Mutational analysis of a minibinder against a RanBP2-type domain-containing protein

The target was a RanBP2-type domain-containing protein from Gammaproteobacteria, possibly represented here by a single domain. Its binding site combined a helical surface with neighbouring loops bearing aromatic and charged side chains.

Target sequence: MKLIYTNENRFLVSNIKNIIQNAGIEIFLKNEYVAGGAGGLSPFDTWLEVWVEKDADYDRAMQLINNLQTTKNAADWVCPVCNETNNASFDFCWQCQHEREK

Starting binder, 63 residues in length: GPSFEELLEMFLIRMNEEVDDPDVAEYYKKYRKAKSSSKRRRILLSFKRNQSGAFEEFLKRLQ

Folding the sequences together gives this model.
Amino acid sequence: MKLIYTNENRFLVSNIKNIIQNAGIEIFLKNEYVAGGAGGLSPFDTWLEVWVEKDADYDRAMQLINNLQTTKNAADWVCPVCNETNNASFDFCWQCQHEREK
Amino acid sequence: GPSFEELLEMFLIRMNEEVDDPDVAEYYKKYRKAKSSSKRRRILLSFKRNQSGAFEEFLKRLQ
């Protein structure tokens, strides 16, 4: 078992957990049930941690995490219907609701 | 209690307050600019889909 991701913000960790699980990698969580303060922040030694169950999945999991961090630089796109510029994270035009083509 | 759409709005606001992420800030900005209820709902549903793990965590903290 190896640690692949942790952060003080549980919202970020929970998103990574879902992405790795949806890729078919077995994971487990440490500190999932730690009582916290308001919001998603927690003290350092109680940070939510994502671990791979199988050491063999470590490199694939780390590659997925690295790819997510690099896709943050994806380019905006222009809606072909209304010419509105949309952030890469939108799979539809926020202005006219046209679905982004794949 | 709040409607599902109200929960989605609360979630977007909470994420914008607590997560330093340009994608979150962009969803919040566009949500604020959308004038029709259908555009607003579409933005909220897309945000929840893109932040599904965070939404699960948000729901846990409401209880």
């Amino acid at each position: 078992m190896k640690l692949i991701y942790t952060n003080e913000n549980r919202f970020l960790v929970s998103n990574i957990k879902n992405i790795i699980q949806n890729a078919g990698i077995e994971i487990f969580l440490k500190n999932e049930y730690v009582a916290g303060g308001a919001g998603g922040l927690s003290p350092f030694d109680t940070w939510l941690e994502v671990w791979v169950e199988k050491d063999a999945d470590y490199d694939r999991a780390m590659q997925l995490i690295n790819n997510l961090q690099t896709t943050k630089n994806a380019a905006d796109w222009v809606c072909p219907v209304c010419n509105e510029t949309n952030n890469a994270s939108f799979d539809f035009c926020w202005q006219c609701q046209h679905e982004r083509e794949k | 209690g709040p409607s599902f759409e109200e929960l989605l709005e609360m979630f977007l606001i909470r994420m914008n307050e607590e997560v330093d992420d340009p994608d979150v800030a962009e969803y919040y900005k566009k949500y604020r600019k959308a004038k029709s209820s259908s555009k607003r709902r579409r933005i909220l549903l897309s945000f929840k889909r893109n932040q599904s793990g965070a939404f699960e965590e948000f729901l846990k903290r409401l209880q």

All structures and binding effects described here were computed rather than measured, and may be mistaken.

One part of the site comprised the target's helical residues from R10 to N18, with loop residues N9, E32, G39 and G40. The other comprised target K72 and the loops from N87 to E99, including F90, F92 and W94. Three binder helices met this surface. Each variant was made from, and compared with, the current lead, initially the starting binder. All mutations were in the binder.

(1) With K33S, the predicted affinity stayed about where it was, and the mutation was not kept. In helix 2, K33 had rested against target W94, whereas the shorter serine made no persistent contact. The lysine therefore appeared dispensable, perhaps because binder K30 also covered that ring.

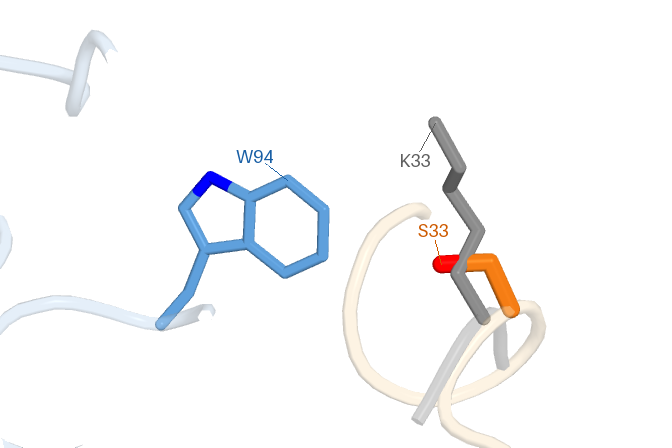
K33S beside target W94, with the old side chain in gray, the new one in orange and the target in blue. Each close-up shows one of several predicted models, with close polar atoms joined by dashes; the text counts only contacts that most of the models share.

(2) Provided R61Q was present, the binder's hold on the target was predicted to tighten, and this variant became the current lead. Near the end of helix 3, R61 had hydrogen-bonded to the backbone of target G37 and G39, but lay close to the similarly charged target R10. Glutamine kept the bond and packing at G39 without that charge. Relief of repulsion plausibly outweighed the lost bonds, including one between binder E57 and target S14.

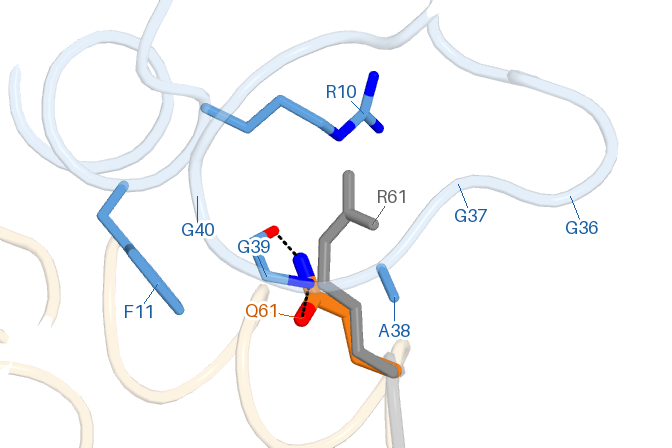
R61Q with target R10, F11 and the segment from G36 to G40.

(3) I43M and E57K together greatly worsened the predicted affinity and were discarded. In helix 3, I43 had packed against target F92, while E57 had lain against target R10 and F11, forming a salt bridge with the arginine. The variant could not be placed reliably on the target. A lysine facing R10 would probably be repelled, although the methionine may also have contributed.

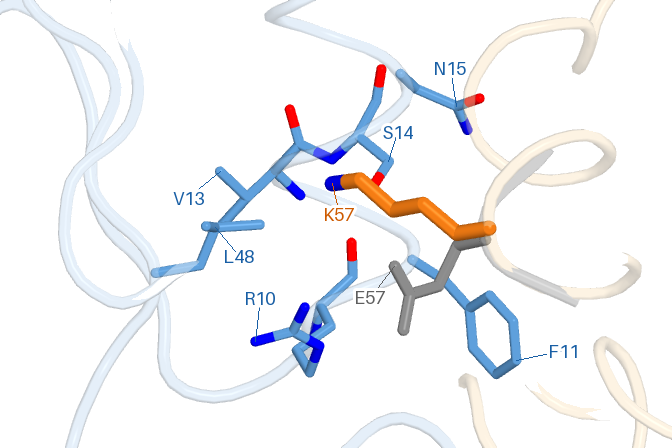
E57K superimposed on the earlier design's pose, near target R10, F11 and S14.

(4) When E18S and K39R were introduced into the current lead, modelled binding was essentially unchanged, and neither was retained. In helix 1, S18 preserved the backbone hydrogen bond to target N9 and the packing against F11 and G39, but lost the bond to target G40. In helix 3, R39 contacted target Q95 and Q97 as lysine had. Although binder Q61 lost contact with target G39, the largely conserved interactions were consistent with a neutral result.

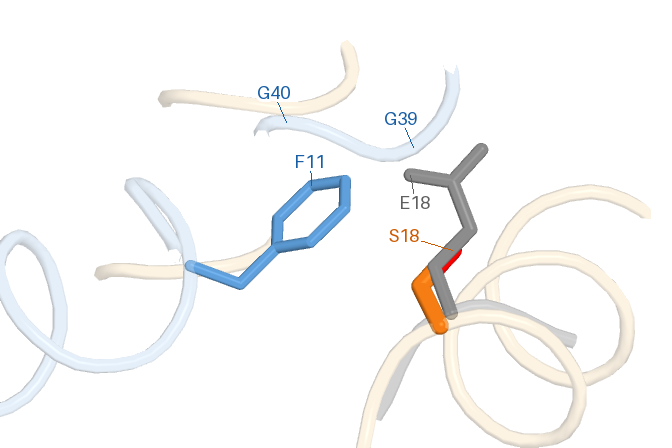
E18S with target F11, G39 and G40.

(5) With F58M and Q61A, the binder was expected to bind less avidly, and the pair was dropped. Both phenylalanine and methionine at position 58 in helix 3 only grazed target F11. Alanine gave up glutamine's contacts with target G39, while binder E57 regained its bond to target S14. The cost could have come from shortening residue 61 or from altered packing within the binder around residue 58.

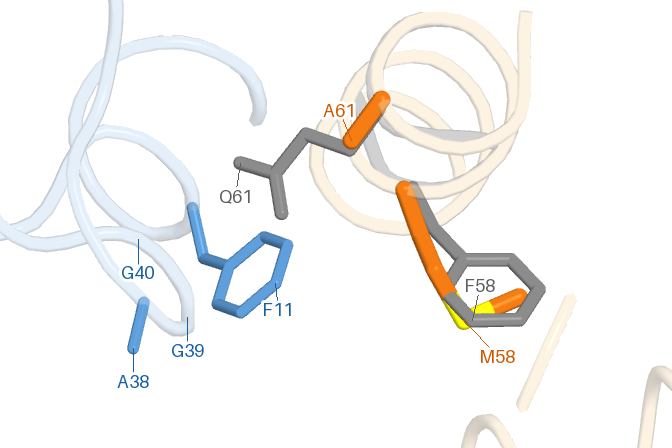
F58M and Q61A with target F11, A38, G39 and G40.

(6) With E56D, the computed affinity remained much the same, and the current lead stood. E56, in helix 3, had formed a salt bridge with target K17 and a hydrogen bond with target N18. Aspartate, shorter by one methylene group, scarcely reached K17. These polar interactions seemed to add little, as is common where water competes for the same groups.

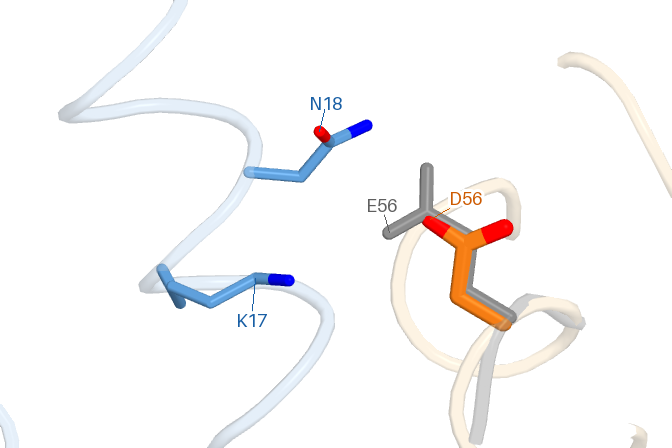
E56D with target K17 and N18.

(7) Once S46A and Q51F were present, the modelled hold on the target loosened sharply, and both were rejected. In helix 3, residue 46 exchanged packing against target F92 for W94, and residue 51 lost its hydrogen bond to target N15. Helix 2 contacts also shifted, with binder Y27 losing its bond to the backbone of target S89. This variant alone could not apportion the loss between the mutations.

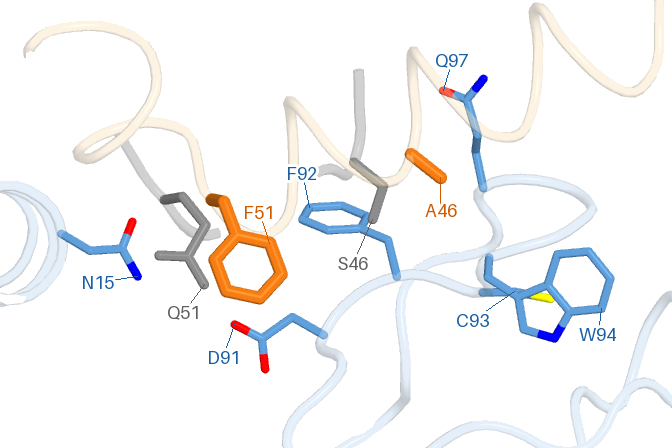
S46A and Q51F with target N15, D91, F92 and W94.

(8) R42A with Q61N left the predicted affinity far worse, and neither was carried forward. In helix 3, R42 had packed against target F92 and paired with target E99, while Q61 had engaged target G39. No dependable model of the new complex emerged. Losing arginine's long aliphatic segment and its charge was a plausible cause, but could not be separated from the shortening of residue 61.

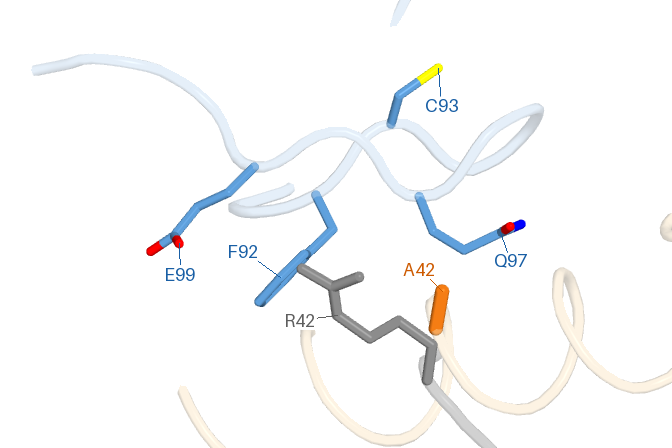
R42A with target F92, C93, Q97 and E99.

(9) When A54D was introduced, predicted binding was severely weakened, so alanine was retained. A54, in helix 3, had sat against target F11, with its backbone hydrogen-bonded to target N15. The variant's placement was uncertain, but such a close approach to an aromatic ring probably left neither room nor water for a carboxylate.

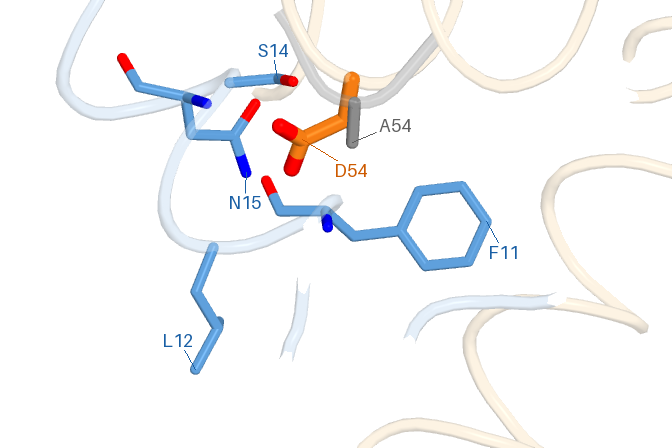
A54D superimposed on the earlier design's pose, near target F11, L12, S14 and N15.

(10) With Q51F alone, the binder was predicted to bind less avidly, and the mutation was set aside. Phenylalanine could not reproduce glutamine's hydrogen bond to target N15 and merely brushed that residue, apparently giving up a polar contact without packing in return. The decline was smaller than in variant 7, suggesting that S46A had added to the damage there.

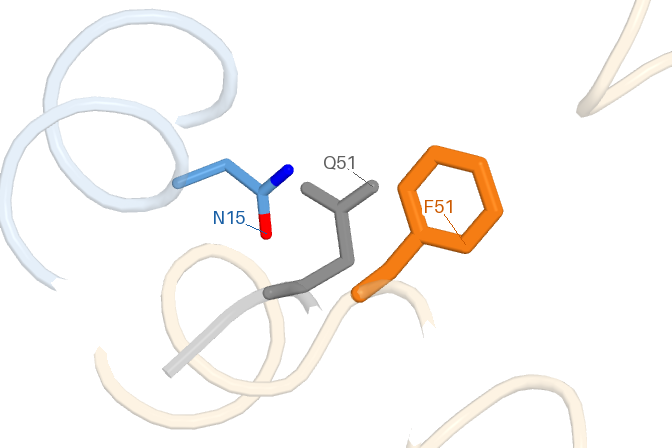
Q51F beside target N15.

(11) With G53A, the computed affinity fell steeply, and glycine was kept. The backbone of G53 in helix 3 had hydrogen-bonded to target N15. Alanine instead pressed against target S14 and N18, while binder E56 lost its bonds to target K17 and N18, and binder D23 its salt bridge to target K72. Despite some new packing elsewhere, even a methyl group seemed to disturb the close fit of the helices.

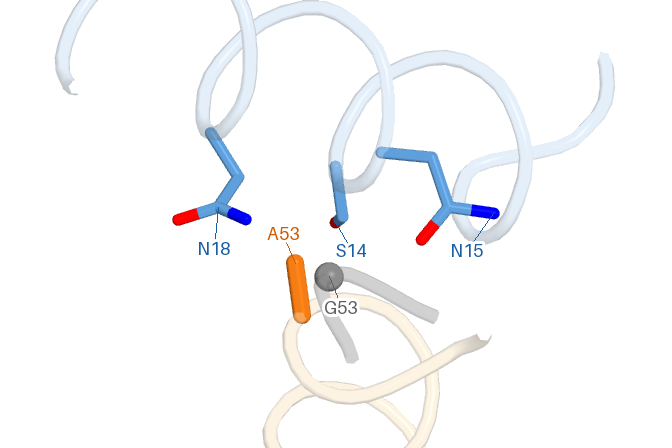
G53A with target S14, N15 and N18.

(12) With E56Q present, the binder's grip was predicted to hold, and the current lead was unchanged. Glutamine made only glancing contact with target K17 and N18, and binder Q61 lost its contacts with target G39. As with E56D, the salt bridge and hydrogen bond at position 56 appeared expendable.

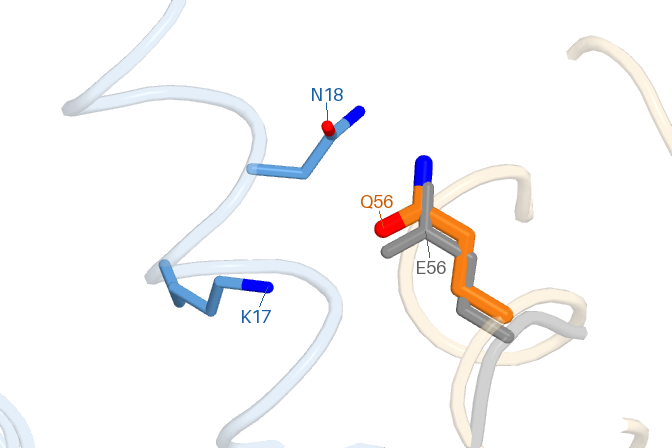
E56Q with target K17 and N18.

(13) R49K and Q51W together improved the predicted affinity, and both joined R61Q in the current lead. In helix 3, K49 maintained the salt bridge to target D91, while W51 replaced the hydrogen bond to target N15 with packing against L12 and N15. Binder A54 gained packing on target N15 and binder E57 a bond to target S14, although binder Q61 left target G39. The broad indole ring may have covered surface that phenylalanine could not, but neither mutation was tested alone.

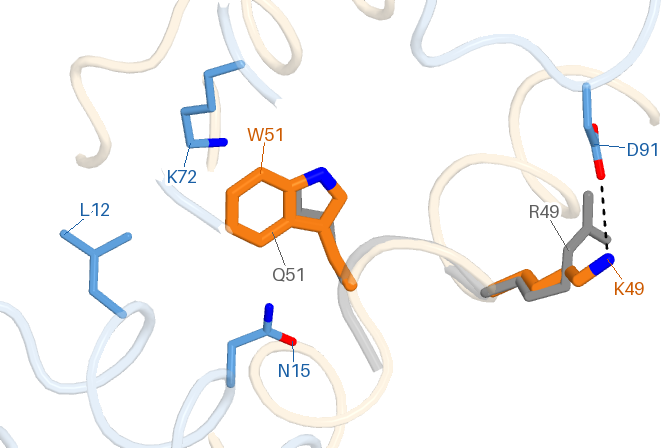
R49K and Q51W with target L12, N15, K72 and D91.

(14) When G53Y was introduced into the new lead, modelled binding was greatly weakened, and the variant was discarded. No trustworthy arrangement of the complex was obtained. Since glycine had brought the binder backbone against target N15, and alanine had already been costly, there was probably no space for a tyrosine ring.

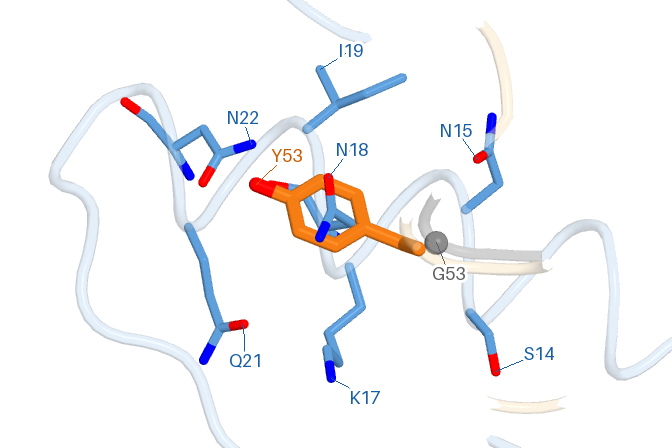
G53Y superimposed on the earlier design's pose, near target S14, N15, K17 and N18.

(15) With Q61I, the binder was expected to bind far less avidly, so glutamine stayed. Q61 now only skimmed target R10 and F11, whereas isoleucine packed against F11. Meanwhile, binder E56 lost its bonds to target K17 and N18, and binder K60 its salt bridge to target E32. The branched side chain may have shifted the end of helix 3, since losing the E56 bonds had earlier been tolerated.

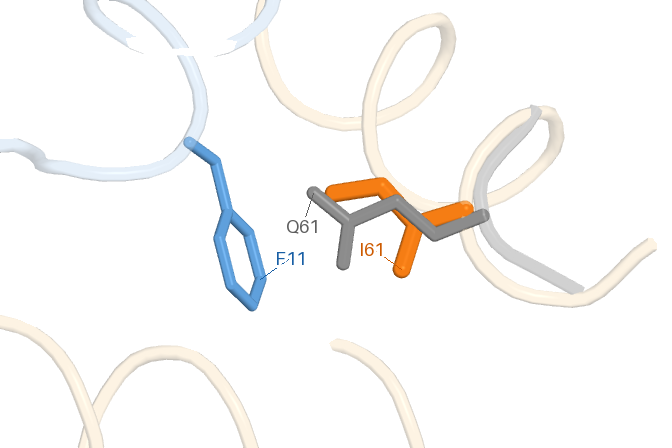
Q61I beside target F11, with the old binder superimposed on the new pose.

(16) With W51Y and E57D, the predicted affinity dropped sharply, and the pair was rejected. Tyrosine hydrogen-bonded to target K72 instead of covering target L12 and N15. Aspartate kept the salt bridge to target R10 and the contacts with S14, but no longer packed against R10 or F11. Polar contacts apparently did not compensate for lost packing, though either mutation could have dominated.

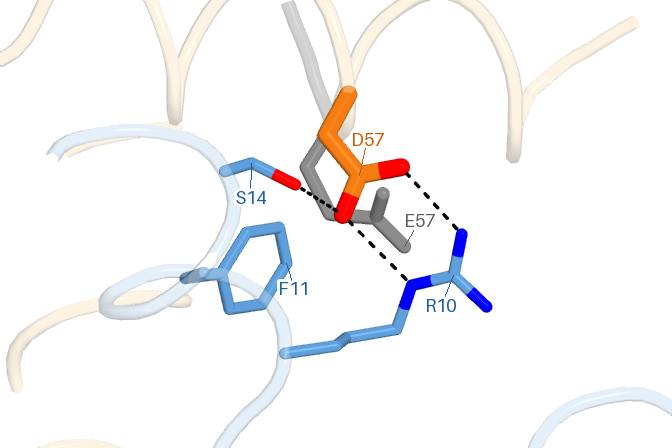
E57D with target R10, F11 and S14.

(17) With D23N in place, the computed hold on the target remained about the same, and the mutation was not adopted. In helix 2, asparagine traded the salt bridge with target K72 for a hydrogen bond to target N87, while still resting on S89. A negative charge seemed unnecessary here.

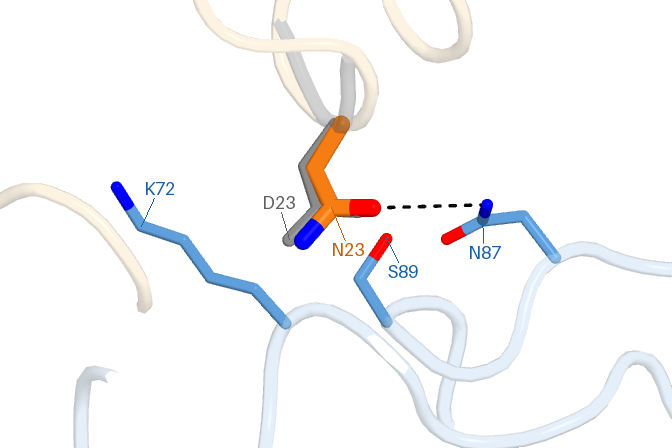
D23N with target K72, N87 and S89.

(18) V19I roughly maintained the predicted affinity and was not carried forward. In the loop after helix 1, valine had contacted target F11, whereas isoleucine lay against target N9 and L12, and binder Q61 gained packing on F11. The contacts appeared to be redistributed without net benefit.

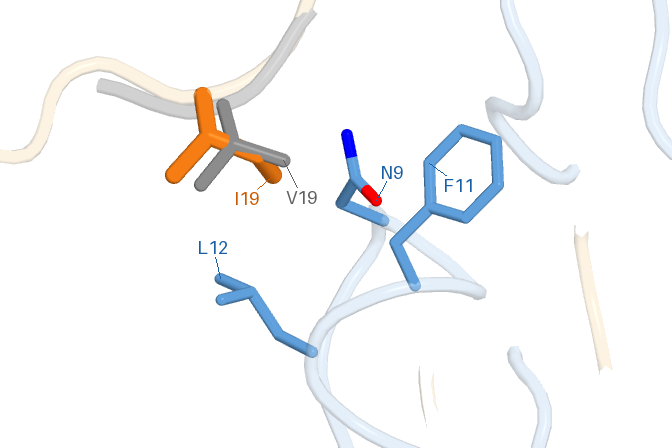
V19I with target N9, F11 and L12.

(19) When S46Y was introduced, predicted binding was weakened, and serine was retained. Tyrosine added packing on target D91 to the existing contact with F92, and binder R42 gained a hydrogen bond to target Q97. Binder N50 lost its bond to the backbone of target S89, but that loss had been harmless in variant 1, so the contacts did not clearly explain the result.

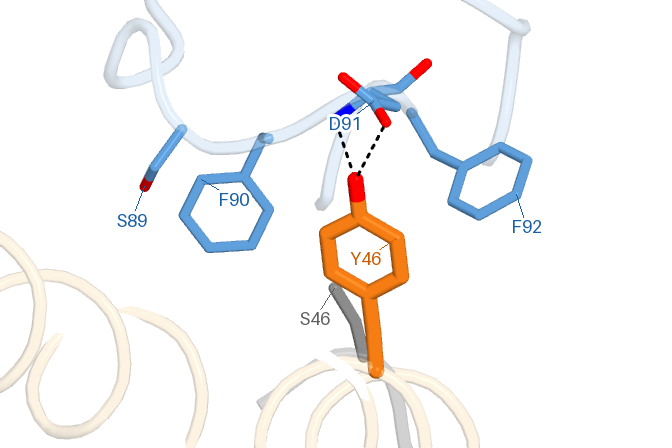
S46Y with target S89, F90, D91 and F92.

The best design overall was variant 13, carrying R49K, Q51W and R61Q. It was predicted to bind far better than the starting binder, and its interface was modelled with confidence.

Final binder sequence: GPSFEELLEMFLIRMNEEVDDPDVAEYYKKYRKAKSSSKRRRILLSFKKNWSGAFEEFLKQLQ

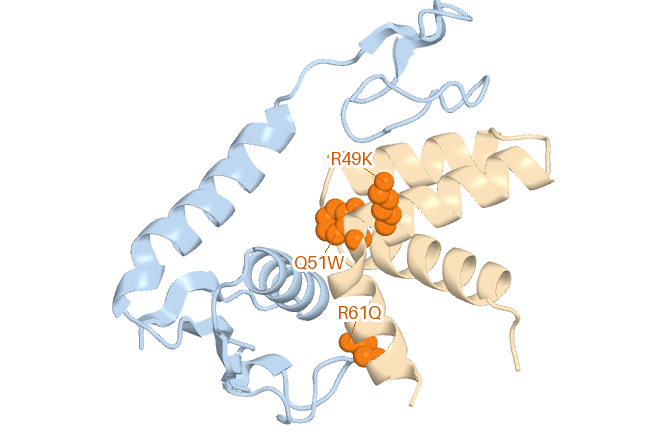
The final complex, with the target in pale blue, the binder in pale orange and the side chains changed by R49K, Q51W and R61Q as orange spheres.

The predictions favoured a binder whose helix 3 fitted closely against the target's helical surface, with glycine at 53 and a small nonpolar alanine at 54. Around these, they favoured tryptophan at 51, tested only alongside K49, to cover target L12 and N15, and neutral, polar glutamine at 61 near target R10. Glutamate at 57, facing target R10 and F11, and arginine at 42, spanning target F92 and E99, also seemed worth preserving, although the evidence came from paired mutations. Serine was the preferred residue at 46, against target F92. Binder positions 18, 19, 23, 33, 39 and 56 tolerated the substitutions tried, without predicted gain. The changes to avoid were a side chain at 53, a carboxylate at 54, phenylalanine at 51, tyrosine at 46, arginine or isoleucine at 61 and, probably, a positive charge at 57.